Changes to a nanobody designed against an Orientia tsutsugamushi transposase

The target is a YhgA-like family transposase from Orientia tsutsugamushi.

Target sequence: MIKKLKHDSLAKTIMSDPVAAQEFLEYYLPTDFKSLIDLSQIKVEQESYIEESLKKKYSDIVYKVATKKHGNAFIYILIEAQSTVDYWTALRLWRYTLLLCERHKKEKTKLPLVYNLVIYNGKEVYNAPRNLWIYLQIQ

Starting nanobody (both chains are numbered sequentially): DVQLVESGGGLVQPGGSLRLSCAASESISSIPVLAWYRQGPGEQRELVAVINKKRRIEYADSVKGRFTISRDNAKNMVYLLMSNLRPEDTAVYYCNRFFRGPWGQGTQVTVSS

Here is the predicted structure of the unmutated complex.
Amino acid sequence: MIKKLKHDSLAKTIMSDPVAAQEFLEYYLPTDFKSLIDLSQIKVEQESYIEESLKKKYSDIVYKVATKKHGNAFIYILIEAQSTVDYWTALRLWRYTLLLCERHKKEKTKLPLVYNLVIYNGKEVYNAPRNLWIYLQIQ
Amino acid sequence: DVQLVESGGGLVQPGGSLRLSCAASESISSIPVLAWYRQGPGEQRELVAVINKKRRIEYADSVKGRFTISRDNAKNMVYLLMSNLRPEDTAVYYCNRFFRGPWGQGTQVTVSS
């Protein structure tokens, strides 16, 4: 039986370096979100929400960042290793976002601020839904 | 979108060297991460080397110590110097922004005796 290495381990390795992560996020995050946080004090968290059965297809990285006002924000990155588009990626991101929120919630406070990114590595135009509302039936 | 065109591939004997070049259609100085990928016959595309704009570099284990990525922001070029080539390095090589399409045609590297 041939053992296969995890896909995108190089991508996760470079994004786990706080300097590389800061440089990447400074380029890709929207200006409105960047204005709320301090990317110079980014911390890579050791948590992962990817199910074991999906670790050949996905990796994830959680960053904790200080907000400029009070408290912390999180940046959740889902890395798609395969060249194919997953139709349900937005639902998957929301599930992992809720798990992250649940892990970090504090009694009688608001949920933590979480920004989601998907890193996609494929030939095809990304054509899967990008928000939860597309999956919901609206009367 | 930045267009990236790969060149420099060819046929080489095992143990040989090649330098791949990647020409960008516009300035790369603001692009945070540039990368080389490869796709062998019947295989999935894999990430080979990455370089950020502060020149932090990472390599796949299979090429570490043999390949060198570099970027020349003044010439809008990315390079991959490949040495001690093996038959397993036979692939179409692609240059791209980290985790972004679209892909170019790539450049073929064939390592055979």

All structures and binding effects described here are predicted by computation, not measured.

1. Changing the binder's Asn52 to Lys, Arg56 to Tyr, Arg97 to Tyr and Phe99 to Ser is predicted to lower binding. Originally, Arg56 forms a salt bridge with target Asp17, Arg97 hydrogen-bonds to target Tyr27, and Phe99 lies against target Ala11, Ile79 and Ile119. The mutant cannot be placed reliably, so the cause is unresolved. The starting sequence remains the working design.

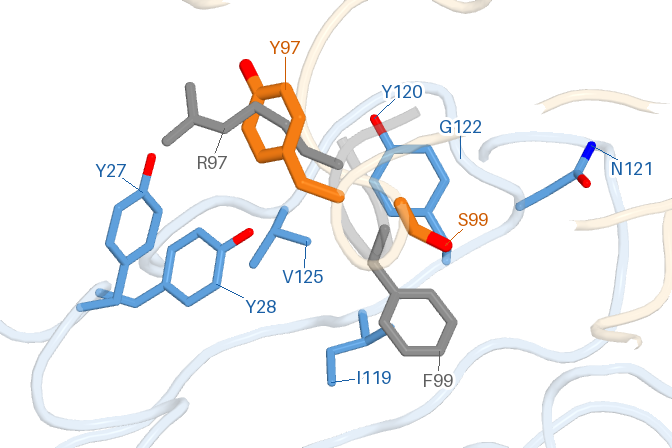
Phe99 to Ser and Arg97 to Tyr near target Tyr27 and Ile119, with old side chains gray, new ones orange and target residues blue. Throughout, dashed lines are the polar contacts of just the one model drawn; some don't hold up in repeat predictions, and the text doesn't count them.

2. If Val33 to Leu is introduced in CDR1, the computed verdict is a large improvement. Valine makes no lasting contact, whereas the longer leucine reaches target Ile14, as binder Arg56 now does too. Covering this hydrophobic side chain probably explains the gain. The mutant becomes the working design.

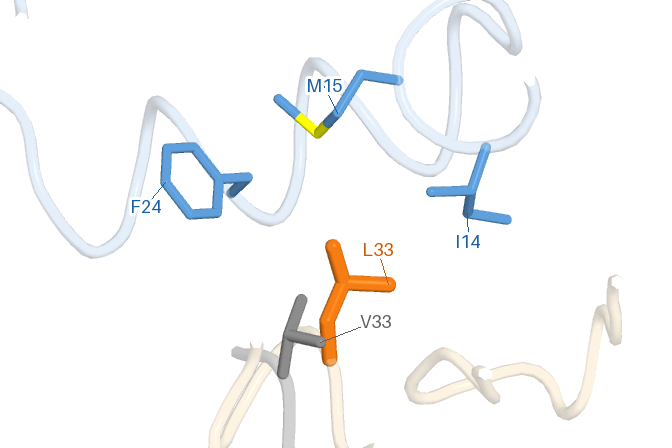
Val33 to Leu beside target Ile14, Met15 and Phe24.

3. Relative to the working design, Tyr59 to Trp in CDR2 greatly weakens the modelled association. Either ring only grazes target Leu10, but binder Val50 and Glu58 lose their hold on that residue, and Arg56 leaves target Ile14. The larger ring may disturb its neighbours, and it is dropped.

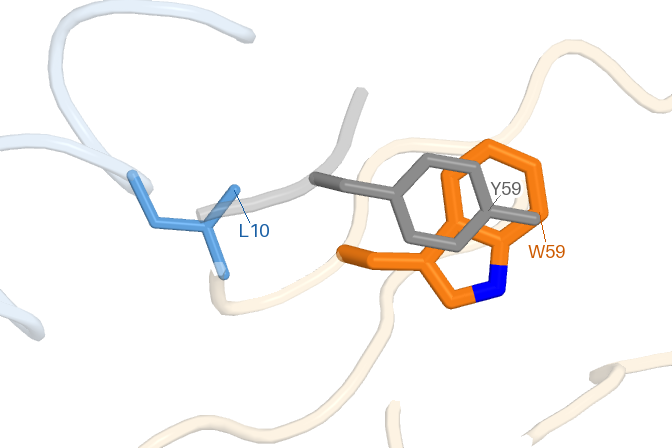
Tyr59 to Trp near target Leu10.

4. Introducing Phe99 to Tyr in CDR3 is expected to leave binding essentially intact. Both rings rest against target Ala11, Ile119, Tyr120 and Asn121, and the added hydroxyl finds no hydrogen-bond partner on the target. Phe99 is retained.

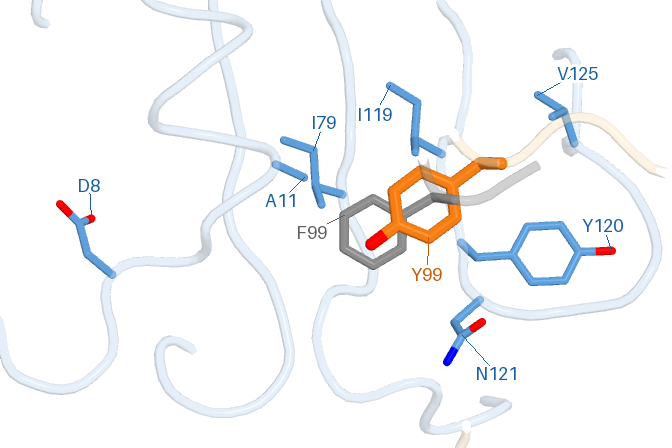
Phe99 to Tyr among target Ala11, Ile119, Tyr120 and Asn121.

5. With Leu33 to Asn, Asn52 to Asp, Arg56 to Tyr and Phe98 to Leu, the predicted verdict is severe impairment. No dependable binding arrangement emerges. The changes remove hydrophobic bulk near target Ile14, take away the charge paired with target Asp17, and put an acid where Asn52 hydrogen-bonds to target Glu23. Any could contribute, and none is kept.

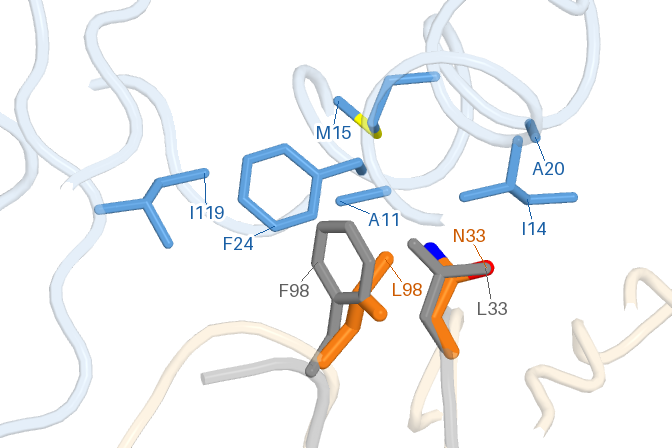
Phe98 to Leu and Leu33 to Asn, laid onto the earlier design's pose, near target Ile14, Met15 and Phe24.

6. Compared with the working design, Arg100 to Gly in CDR3 strengthens the predicted association. Arginine leans on target Tyr28, whereas glycine makes a main-chain hydrogen bond with the backbone of target Gly122. Binder Phe98 also gains target Ile119, and framework Gln44 reaches target Ser83. Glycine's flexibility may let the loop settle better. This mutant is the new working design.

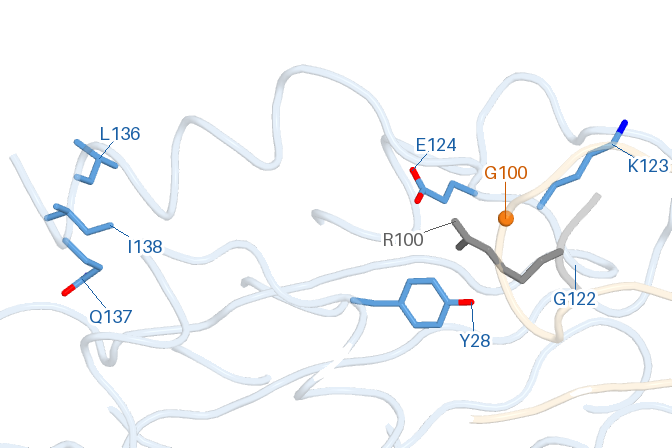
Arg100 to Gly near target Tyr28 and Gly122.

7. Changing Leu33 back to Val is predicted to lower binding. The shorter side chain again falls short of target Ile14, and binder Glu58 loses that contact as well. Reach at position 33 appears to matter even with the altered CDR3, so leucine stays.

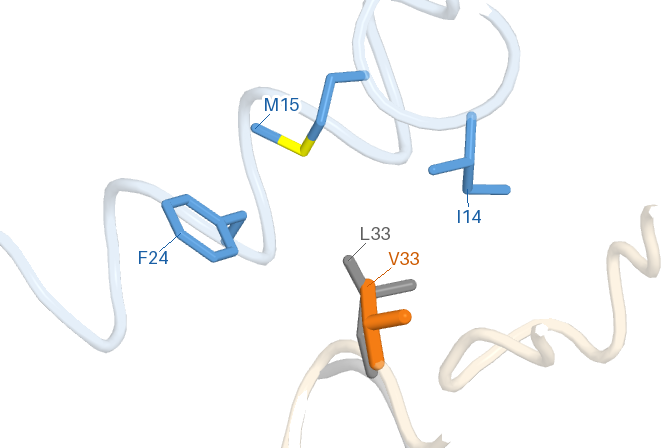
Leu33 to Val beside target Ile14, Met15 and Phe24.

8. If Pro32 to Gly, Arg56 to Lys, Glu58 to Phe and Phe98 to Leu are introduced, the computed verdict is little change. The binder shifts position, giving up the broad packing of Pro32 around target Phe24 and Tyr27, and of Phe98 around target Ile14 and Met15. Phe58 now covers target Ile14, Asp17 and Ala20, while Leu33 gains target Ala20, Glu23 and Phe24. Gains and losses may cancel, and the working design stands.

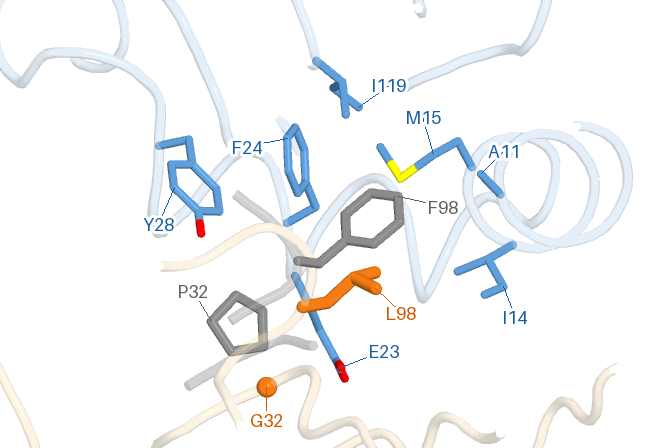
Phe98 to Leu and Pro32 to Gly near target Ile14, Met15, Glu23 and Phe24.

9. Together, Ile31 to Leu, Leu33 to Tyr, Asn52 to Thr and Lys53 to Arg strengthen the modelled association. In CDR1, Leu31 settles against target Tyr27, while Tyr33 spans target Ile14, Met15, Ala20 and Phe24 and hydrogen-bonds to the Ala20 backbone. In CDR2, Thr52 keeps the hydrogen bond to target Glu23 and adds contact with Ile14, and Arg53 takes over the Glu23 salt bridge from binder Lys54. Fuller hydrophobic coverage is a plausible cause, though no single change can be credited. All four enter the working design.

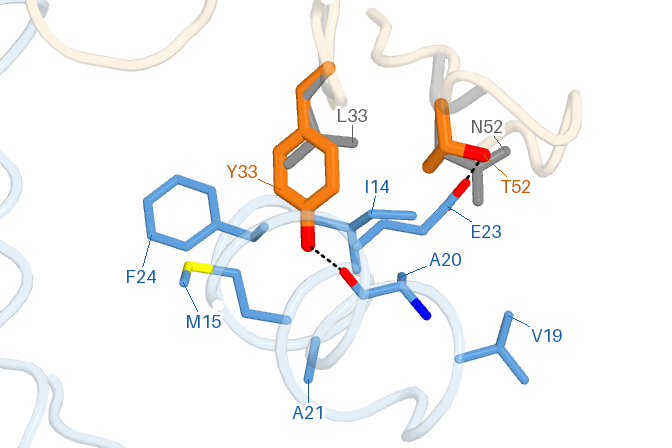
Leu33 to Tyr and Asn52 to Thr among target Ile14, Ala20, Glu23 and Phe24.

10. Introducing Arg56 to Lys in CDR2 is expected to leave binding about the same. Lysine still lies along target Ile14 and Asp17 but lacks the salt bridge, suggesting that this ion pair contributes little here. Arg56 is retained.

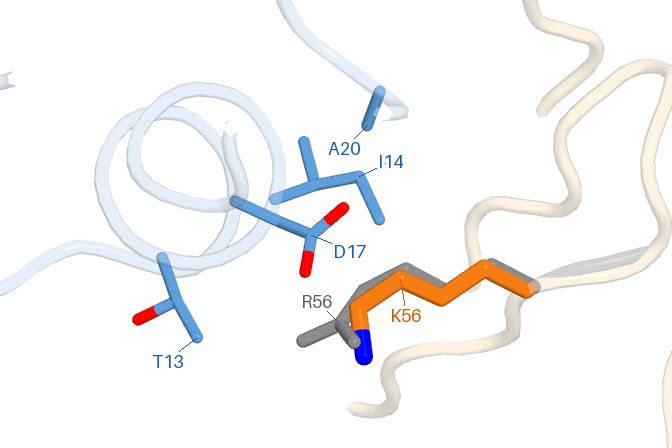
Arg56 to Lys beside target Ile14 and Asp17.

11. For Arg53 to Tyr, Arg97 to Lys, Phe99 to Ser and Gly101 to Tyr, the predicted verdict is a large impairment. Tyr53 cannot form the salt bridge to target Glu23, and Ser99 keeps target Tyr28 but loses Phe24 and Ile119. Tyr101 adds contacts with target Tyr120 and Lys123 through Val125, which apparently do not compensate. The mutant is set aside.

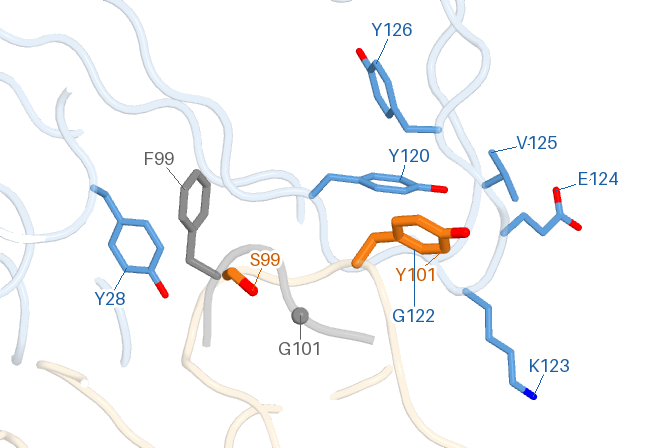
Phe99 to Ser and Gly101 to Tyr near target Tyr28, Tyr120 and Lys123.

12. Relative to the working design, Glu58 to Tyr in CDR2 weakens the computed association. The ring keeps target Ile14, trades Thr13 for Ala20 and hydrogen-bonds to Asp17. However, binder Val50 leaves target Leu10, Thr52 leaves target Ile14, and Arg53 loses its salt bridge. The new contacts seem to come at the neighbours' expense, so Glu58 stays.

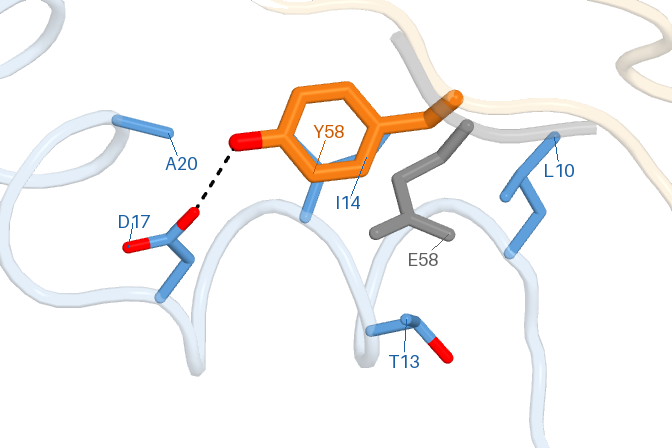
Glu58 to Tyr near target Thr13, Ile14, Asp17 and Ala20.

13. Introducing Ser30 to Glu, Pro32 to Ile, Gly100 to Phe and Gly101 to Asn is predicted to lower binding sharply. The mutant has no trustworthy placement. Of the original residues, only Pro32 makes substantial contact, against target Glu23, Phe24, Tyr27 and Tyr28. Replacing a proline and two glycines could reshape both loops, but the cause is uncertain. None of the changes is kept.

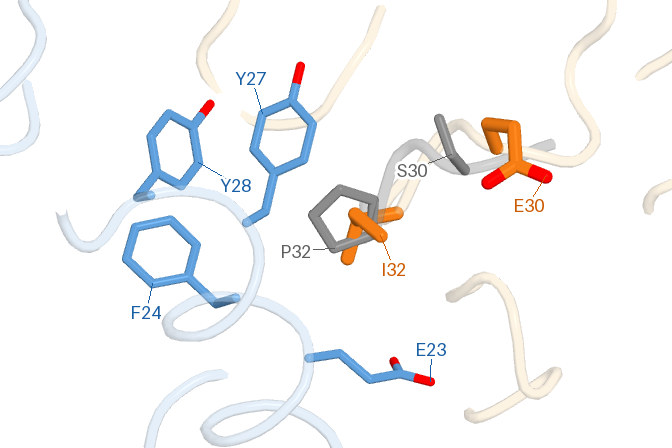
Pro32 to Ile and Ser30 to Glu near target Glu23, Phe24, Tyr27 and Tyr28.

14. If Tyr33 to Ile is introduced, the modelled verdict is no appreciable change. Isoleucine touches only target Phe24, giving up tyrosine's wider packing and hydrogen bond, while binder Lys54 regains a salt bridge with target Glu23. Hydrophobic bulk may matter more here than the ring or hydroxyl itself. Tyr33 is retained.

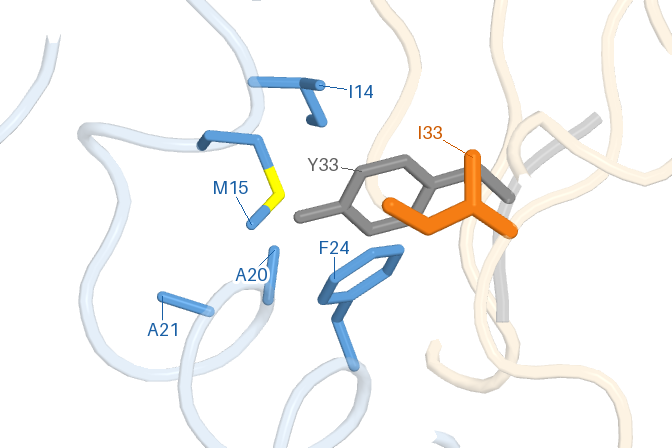
Tyr33 to Ile among target Ile14, Met15, Ala20 and Phe24.

15. Against the working design, Pro32 to Gly, Tyr33 to Ser, Lys54 to Arg and Arg56 to Lys greatly weaken the predicted association. Gly32 and Ser33 all but withdraw from the surface around target Phe24, and binder Phe98 loses that residue too. Arg54 and Lys56 form salt bridges with target Glu23 and Asp17, which seem a poor substitute for hydrophobic packing. The mutant is discarded.

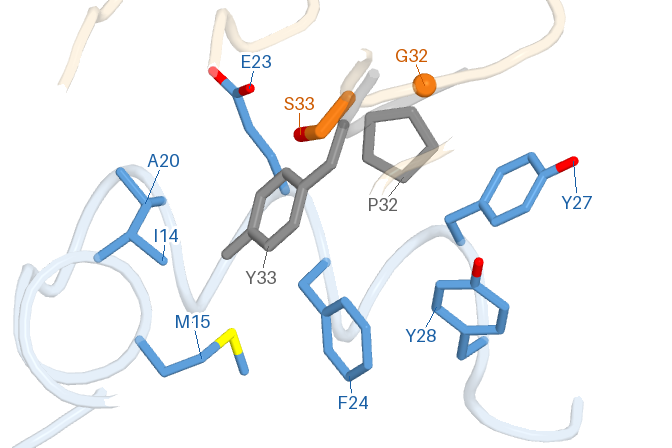
Tyr33 to Ser and Pro32 to Gly near target Ile14, Phe24 and Tyr27.

16. Introducing Tyr33 to Asp, Lys54 to Ser, Arg97 to His and Phe98 to Tyr is expected to lower binding. Asp33 only brushes target Phe24, and Tyr98 loses target Met15, Phe24 and Ile119. Ser54, His97 and Tyr98 hydrogen-bond to target Glu23, Tyr28 and the Ala11 backbone, respectively. Polar gains again seem unable to offset lost packing, and the working design stands.

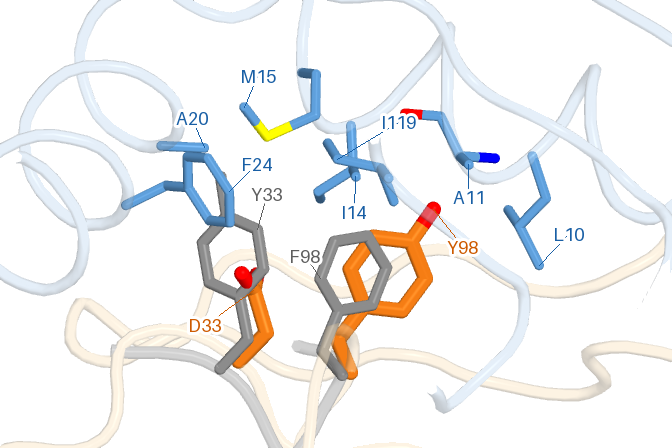
Phe98 to Tyr and Tyr33 to Asp near target Ala11, Ile14, Met15 and Phe24.

17. With Tyr33 to Ser alone, the computed verdict is severe impairment. Serine makes no persistent contact, and hydrogen bonds from binder Thr52 to target Glu23 and from binder Phe99 to target Tyr28 disappear. A small polar residue probably leaves the hydrophobic patch uncovered, which could by itself account for the loss in mutant 15. Tyr33 stays.

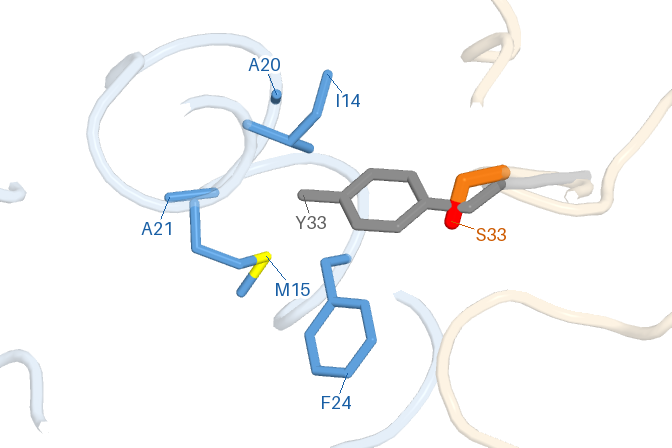
Tyr33 to Ser beside target Ile14, Met15, Ala20 and Phe24.

18. Relative to the working design, Tyr33 to Leu, Lys54 to Arg, Glu58 to Asp and Phe98 to Leu greatly weaken the modelled association. Leu33 holds only target Phe24, Leu98 merely skims target Ile14 and Met15, and Asp58 moves from target Thr13 and Ile14 to Leu10. Arg54 replaces Arg53 in the salt bridge to target Glu23. Leucine serves earlier designs at position 33, so the loss may reflect several contacts around Ile14 thinning at once. The mutant is not adopted.

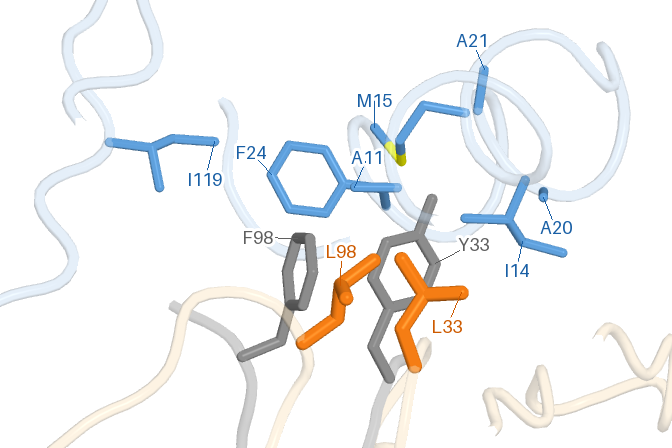
Tyr33 to Leu and Phe98 to Leu among target Ile14, Met15 and Phe24.

The best design overall is mutant 9, with a confidently modelled interface and predicted binding far stronger than at the start. It carries Ile31 to Leu, Val33 to Tyr, Asn52 to Thr, Lys53 to Arg and Arg100 to Gly.

Final sequence: DVQLVESGGGLVQPGGSLRLSCAASESISSLPYLAWYRQGPGEQRELVAVITRKRRIEYADSVKGRFTISRDNAKNMVYLLMSNLRPEDTAVYYCNRFFGGPWGQGTQVTVSS

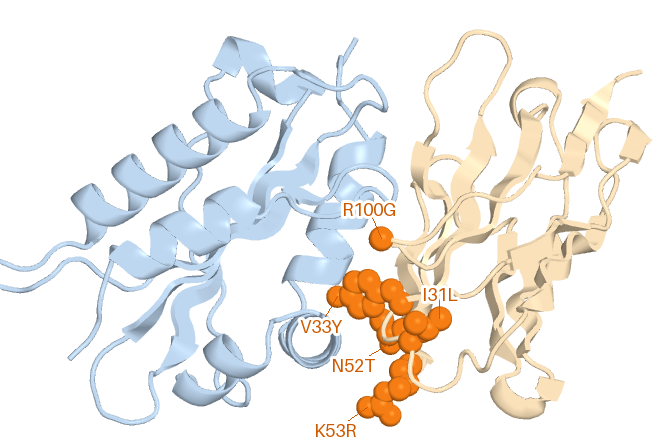
The whole final complex, with the target pale blue, the binder pale orange and side chains that differ from the start as orange spheres.

The predictions favor a binder that covers the target's hydrophobic helical surface at Ile14, Met15, Ala20 and Phe24. Binder position 33 gives the clearest evidence: Tyr and Ile perform alike, Leu outperforms Val, and Ser does poorly. Leu31 and Pro32 extend the coverage to target Tyr27, and aromatic residues at 98 and 99 extend it to target Ile119, although these positions are less well isolated. Glycine is preferred to arginine at 100.

At the acidic edge, the favored design meets target Glu23 with Thr52, Arg53 and Lys54, and target Asp17 with Arg56, where Lys does about as well. The predictions argue against small polar residues at 33, against Tyr58 or Trp59 where they unsettle neighbouring contacts, and against trading hydrophobic packing for extra hydrogen bonds or salt bridges.